# Interface edits in a nanobody against an OmpR/PhoB-type domain

Target, an OmpR/PhoB-type domain-containing protein from Gammaproteobacteria: MHLAKGKEYHFLNFQLVPDQARLLRQGVDVPLAPKTLHFLCLLIHAGNAVVSRDRLFDVLWEGRAVSDESLAQVVAQCRRALGDSAAQQKVIKTVPKLGFRFVPELRVVSAEEPTQL

Starting binder, a 124-residue nanobody (VHH): EVQLVESGGGVVQPGGSLRLSCAASGFTISDATMYWYRQAAGIERELIASIDTDGIIFYVDSVKGRFTISRDNSENTMYLQMNSLRAEDTGLYYCTAVLIVGSTGRISYARRYWGQGTLVTVSS

Predicted structure:
């Protein structure tokens, strides 16, 4: 599962650029580990739908045996990078017993970087 | 057809001023989020200022207090007033526009358009 190539995903004051593996806040890079970036992309791809915990384990760890703490750490890291928290849940909503979902309105931007012109 | 044409670049001394223009055609600039980017030699393009459709303005810290973004809807033109210019402001300045071209529910779809750039050189 991945987001379409050549797109930027804008929400709040963030710009997610999956092709470059970058998250920016108001144009400034926000460091984000590859697995955490992938988690964010999965939630955005699902729109406002819940991404189940089982789905997240399958995709992010590809069948490896990992603890619930491993997913919790990824979620916490993602919230921290977004200025979100478990208490606020303004970007990432925990749906008890089910999984997580992306909350903000999304603007999908078709962008081509001028590279050689 | 959407076009963005920058102008107003040139050579200035440190401490000097320039006013850049971005003339837009094919859309109304108040319907877009408009941005100024710059690119110094050997560096990736960086956002420096923006103005959204509600008129909310953002500046990066390095230009805050020295640069002023504005737009004139009657001329369909965005401006960047650059004061107190420094050598590190040297670069190619681009305007961009992000236009909503459709929406469905809580997802909007947009396209980004770029101008060709205008060169600013700050030299002593």
């Amino acid at each position: 599962m991945h987001l379409a190539k050549g797109k930027e995903y804008h929400f709040l004051n963030f710009q997610l650029v999956p092709d470059q593996a970058r998250l920016l806040r108001q144009g400034v890079d926000v460091p984000l580990a590859p697995k955490t970036l992938h988690f964010l992309c999965l939630l955005i791809h699902a729109g406002n739908a819940v991404v189940s915990r089982d789905r997240l384990f399958d995709v992010l760890w590809e069948g490896r045996a990992v603890s619930d703490e491993s997913l919790a750490q990824v979620v916490a890291q993602c919230r921290r990078a977004l200025g979100d928290s478990a208490a606020q849940q303004k970007v990432i909503k925990t749906v008890p017993k089910l999984g997580f979902r992306f909350v903000p309105e999304l603007r999908v931007v078709s962008a081509e970087e001028p590279t050689q012109l | 057809e959407v076009q963005l044409v920058e102008s107003g670049g040139g050579v200035v001394q440190p401490g000097g001023s320039l006013r850049l223009s971005c003339a837009a055609s094919g859309f109304t600039i108040s319907d877009a989020t408009m941005y100024w980017y710059r690119q110094a030699a050997g560096i990736e393009r960086e956002l420096i200022a923006s103005i959204d459709t509600d008129g909310i303005i953002f500046y990066v810290d390095s230009v805050k207090g020295r640069f002023t973004i504005s737009r004139d809807n009657s001329e369909n033109t965005m401006y960047l007033q650059m004061n107190s210019l420094r050598a590190e402001d040297t670069g190619l300045y681009y305007c961009t526009a992000v236009l909503i071209v459709g929406s469905t529910g809580r997802i909007s779809y947009a396209r980004r358009y770029w101008g060709q750039g205008t060169l600013v050189t700050v030299s002593s």

The site centers on the target strand from L106 to S110, with each chain numbered sequentially rather than by antibody convention. The binder's CDR3 pairs with this strand through backbone hydrogen bonds from R106, S108, A110 and R112. Binder R112 and R45 form salt bridges with target E8 and E113, respectively, while binder F58 rests against target Q26 in a loop.

All structures and binding changes are computed, and none has been checked by experiment. Each candidate is made from, and compared with, the best design so far, called the reference.

## Candidate 1: F58N and S108D

Combining F58N in CDR2 with S108D in CDR3 gives a predicted loss. In the reference, binder F58 contacts target Q26, and binder S108 pairs with the strand beside target R107. The candidate cannot be placed reliably on the target, and neither edit can be singled out. Both are dropped.

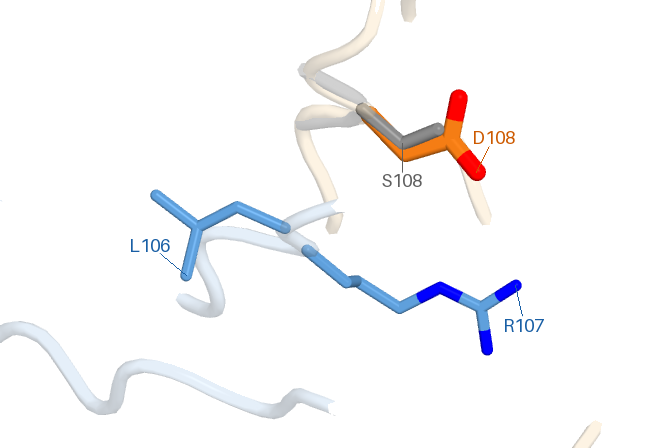
S108D near target L106 and R107, with the old side chain in gray, the new one in orange and target residues in blue. In every panel, a dashed line is a polar contact in that particular model; the text follows the consensus of the predictions, so the two can differ.

## Candidate 2: F58I

F58I leaves predicted binding essentially unchanged. Isoleucine lies against target Q26 as phenylalanine does, suggesting that this contact does not require an aromatic ring. The reference keeps F58.

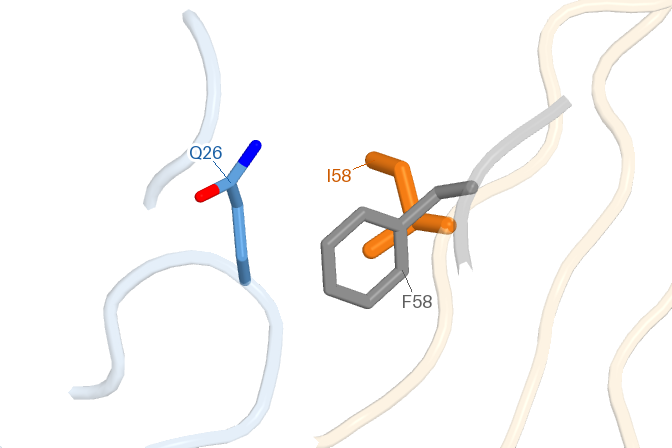
F58I beside target Q26.

## Candidate 3: T33E

The calculation is indifferent to T33E in CDR1. Threonine only grazes target R107, whereas glutamate forms a salt bridge with it. The cost of removing water from the charges may offset their attraction. The edit is not kept.

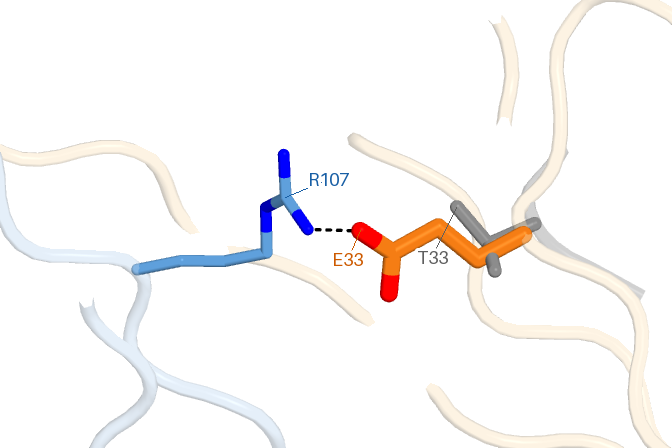
T33E beside target R107.

## Candidate 4: R106S and R112N

The CDR3 pair R106S and R112N is strongly disfavored by the calculation. Besides pairing with the strand, binder R106 contacts target N48 and hydrogen-bonds to the backbone of target V103 and P104, while binder R112 bridges to target E8. The shorter, neutral replacements yield no dependable complex, and their effects cannot be separated here. The reference stands.

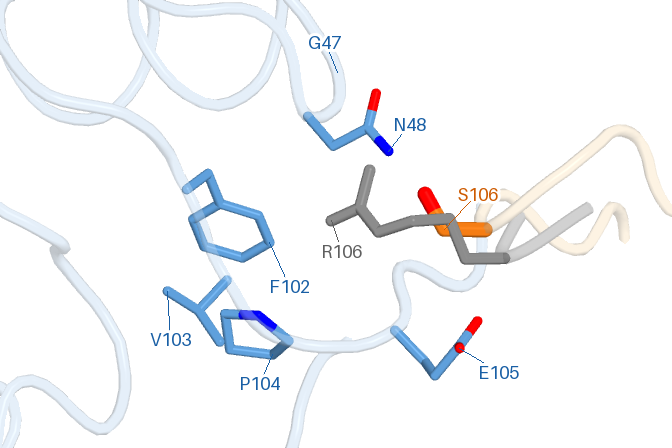
R106S with target N48, V103, P104 and their neighbors.

## Candidate 5: R111Y

R111Y in CDR3 brings a predicted gain. Arginine makes only marginal contact with target V109 and S110, whereas tyrosine settles against target S110 and E113. Its rigid ring plausibly offers a better packing surface, although binder S108 loses its side-chain contact with target R107. This candidate becomes the reference.

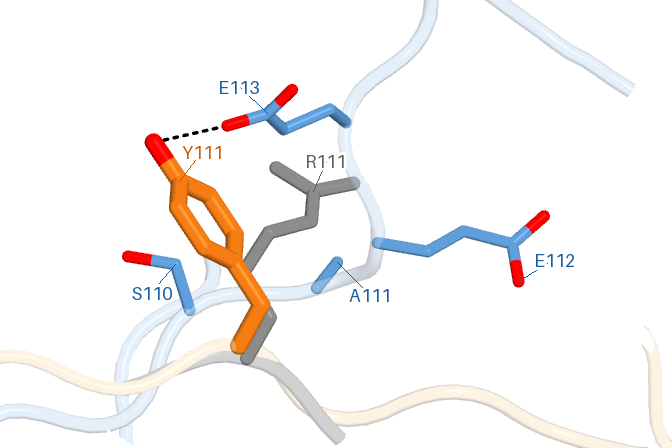
R111Y alongside target S110, A111, E112 and E113.

## Candidate 6: V98Y

A large predicted loss follows V98Y in CDR3. Valine makes a nonpolar contact with target V109, and the tyrosine variant has no reliably modelled binding position. The larger ring may be hard to accommodate with the surrounding loop as it stands. The reference is unchanged.

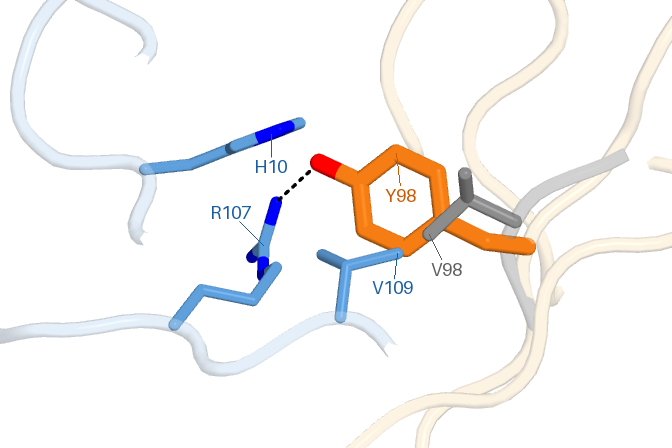
V98Y among target H10, R107 and V109.

## Candidate 7: S108Y and R112N

Together, S108Y and R112N give a large predicted loss. Both original residues hydrogen-bond to the target strand through their backbones, and binder R112 also pairs its charge with target E8. Without a trustworthy model of the complex, added bulk cannot be distinguished from the loss of arginine as the cause. Neither edit is retained.

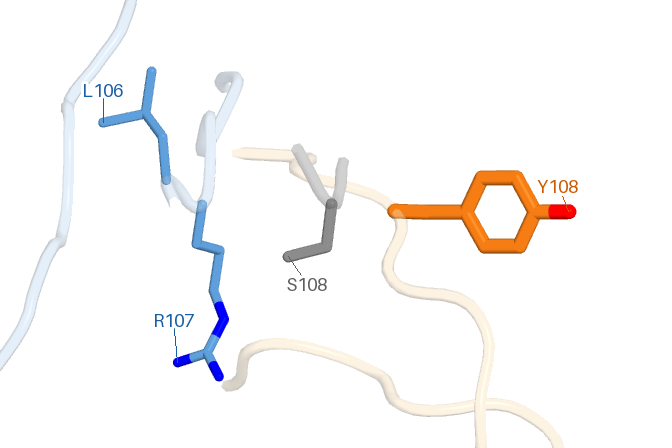
S108Y laid onto the earlier design's pose, near target L106 and R107.

## Candidate 8: V98Y and L99V

V98Y combined with L99V is favored by the calculation. Binder Y98 keeps the contact with target V109 and extends to target H10, whose ring suits an aromatic partner. Binder position 99 has no persistent target contact as either leucine or valine. Because V98Y alone is disfavored on the same reference, L99V appears to act indirectly, perhaps by helping the loop accommodate tyrosine.

The wider interface also shifts. Binder S50, D52 and the I56 backbone engage target Q26 as binder F58 leaves it. Binder A110 loses contact with target R107, and binder R112 gives up its salt bridge to target E8. Both edits enter the reference.

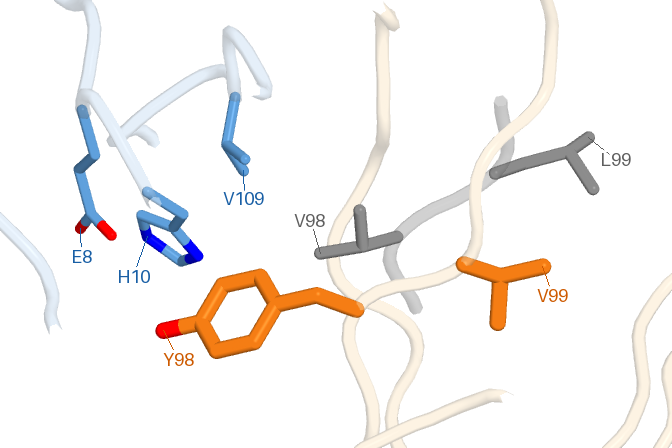
V98Y and L99V with target E8, H10 and V109.

## Candidate 9: R112N

On its own, R112N is strongly disfavored by the calculation. Binder R112 now only brushes target V109, yet replacing it leaves no convincing bound arrangement. The contacts do not explain this result, though arginine might support the loop's shape or the overall charge balance. The edit could also account for the losses in candidates 4 and 7. The reference keeps R112.

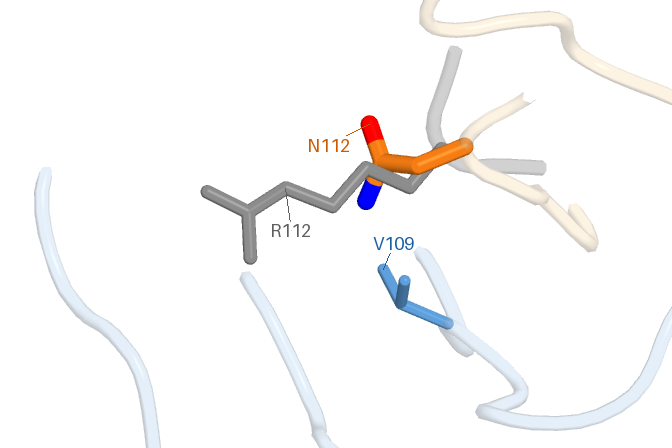
R112N near target V109.

## Candidate 10: I107L and S108F

I107L with S108F produces no clear predicted change. Binder L107 retains isoleucine's contact with target V108 and adds target L106. Binder F108 preserves the strand pairing and lies against target E105 as well as R107. A bulky residue can therefore fit here, but the added contact brings no evident benefit, and the pair is not adopted.

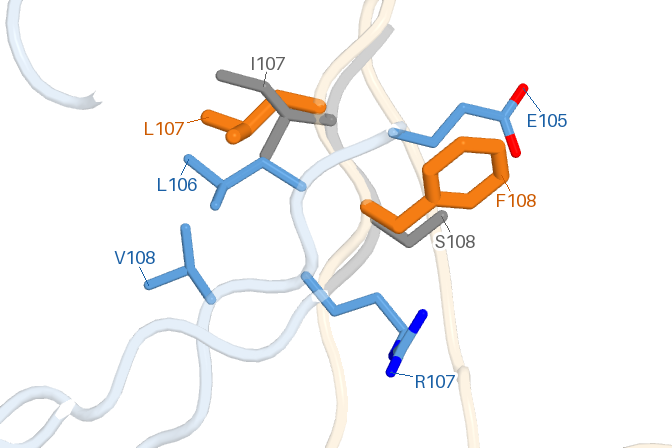
I107L and S108F along target E105, L106, R107 and V108.

## Candidate 11: S108D and R112Y

The calculation strongly disfavors S108D with R112Y. In the reference, binder S108 pairs with the strand and touches target R107, while binder R112 lies at the fringe of target V109. No credible complex emerges for the candidate. The loss fits a need for that arginine, although aspartate may contribute. Both edits are discarded.

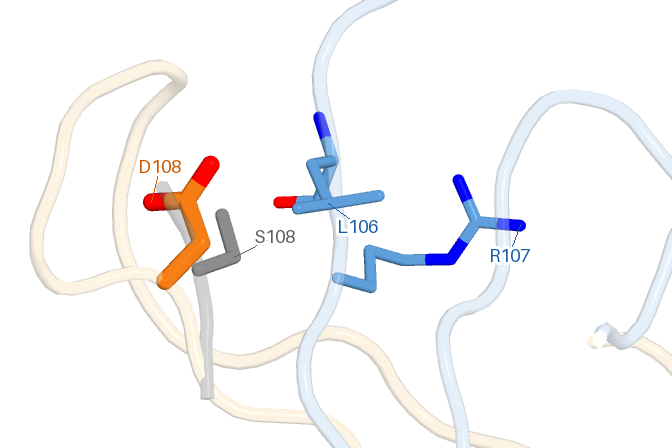
S108D superimposed on the earlier design's pose, with target L106 and R107.

## Candidate 12: R106N

R106N is roughly neutral in the calculation. In this reference, arginine only skims target N48, V103, E105 and L106, and asparagine stays loosely near all but V103. The long, charged side chain seems dispensable in this setting, but the reference stays as it is.

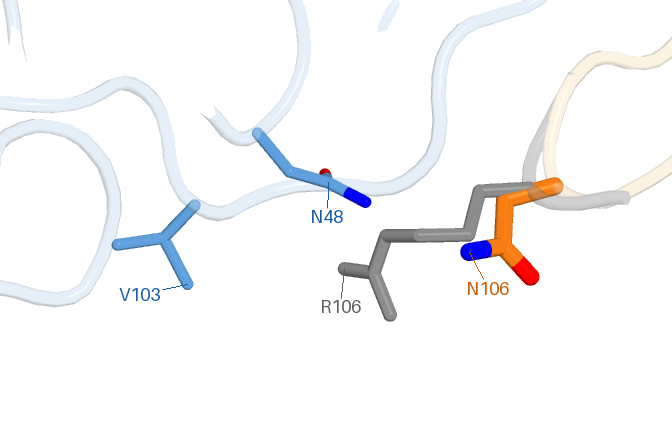
R106N near target N48 and V103.

## Candidate 13: Y35D

Y35D in CDR1 results in a predicted loss. Tyrosine rests against target Q26, whereas aspartate makes no lasting target contact. Binder S50, D52 and I56 also disengage from target Q26, suggesting that the ring helps seat this residue against CDR2. Contacts gained by binder F58, R106 and A110, with target Q26, E105 and R107 respectively, apparently do not compensate. The reference keeps Y35.

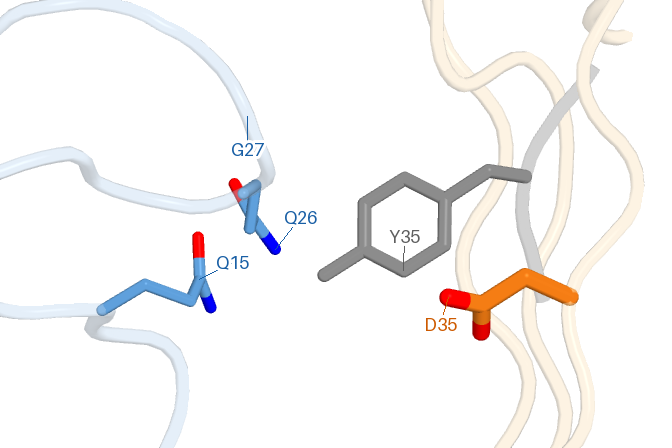
Y35D with target Q15, Q26 and G27.

## Candidate 14: F58I

Applied to the current reference, F58I yields a predicted gain. Phenylalanine here sits against target V28, while isoleucine contacts target R25 and Q26. The same edit is neutral in candidate 2, so the smaller, branched side chain may offer an advantage only once CDR2 has gathered around target Q26. The edit joins the reference.

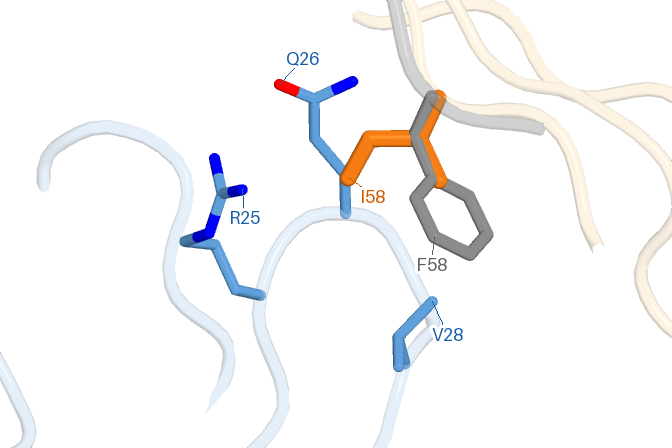
F58I beside target R25, Q26 and V28.

## Candidate 15: S50N and S108L

S50N in CDR2 with S108L in CDR3 causes a large predicted loss. Binder N50 retains serine's hydrogen bonds to target Q26 and adds packing there. Binder L108 keeps the strand pairing and the contact with target R107, and also reaches target E105. These contacts offer no explanation for the loss, and neither edit is tested alone. The reference stands.

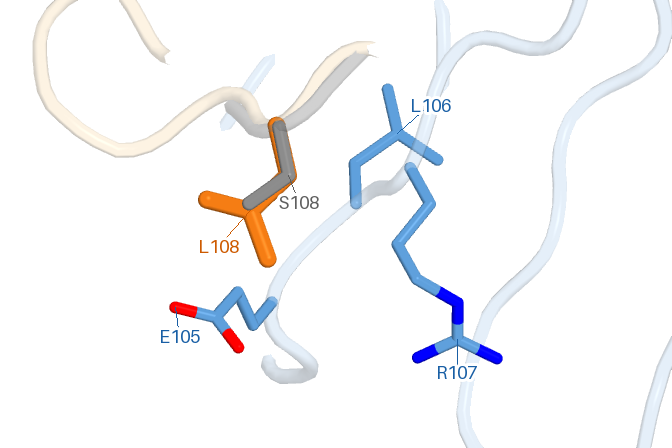
S108L with target E105, L106 and R107.

## Candidate 16: Y98M

Y98M is heavily disfavored by the calculation. Methionine contacts target H10 and V109, as tyrosine does, but binder D52 loses a hydrogen bond to target N13 and binder I100 leaves target R107. Binder R112 regains its salt bridge to target E8 and its backbone bond to target S110 without rescuing the candidate. The rigid ring may hold the interface in a way that flexible methionine cannot. The reference keeps Y98.

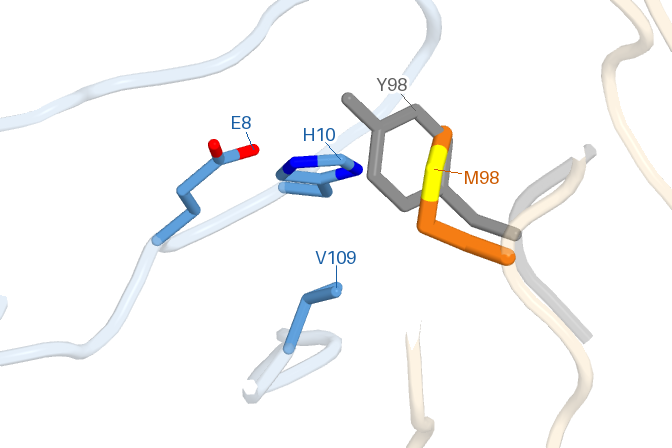
Y98M among target E8, H10 and V109.

## The final design

Candidate 14 is the best design overall. It carries F58I, V98Y, L99V and R111Y, and shows a large predicted gain over the start, with a confidently modelled interface.

Final binder: EVQLVESGGGVVQPGGSLRLSCAASGFTISDATMYWYRQAAGIERELIASIDTDGIIIYVDSVKGRFTISRDNSENTMYLQMNSLRAEDTGLYYCTAYVIVGSTGRISYAYRYWGQGTLVTVSS

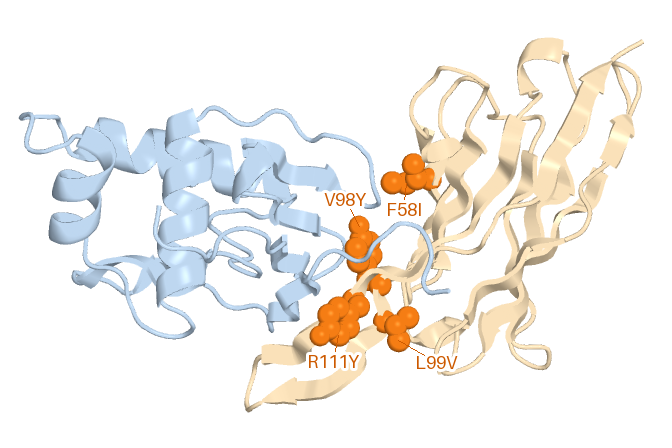
The final complex, with the target in pale blue, the binder in pale orange and side chains that differ from the start as orange spheres.

## What the predictions favor for this target

The predictions favor a CDR3 that pairs with target L106, V108 and S110 through the backbones of binder R106, S108 and A110. Nonpolar and aromatic side chains flank this pairing: binder I100 meets target R107, binder Y109 meets target V108, and binder Y111 covers target S110 and E112. Against target H10 and V109, tyrosine is preferred at binder position 98, provided valine accompanies it at 99.

The other patch surrounds target Q26. In the best design it receives hydrogen bonds from binder S50 and the I56 backbone, with packing from binder D52, an aromatic residue at 35 and a branched nonpolar residue at 58.

The binder edits to avoid are Y35D, Y98M, V98Y without L99V, and replacement of R112, which accompanies a large predicted loss every time despite that residue's sparse contacts in later references. S50N with S108L is also disfavored. Binder position 106 tolerates asparagine, and 108 accepts phenylalanine alongside I107L, but no candidate that replaces S108 is favored. An added salt bridge or extra packing does not by itself secure a predicted gain on this target.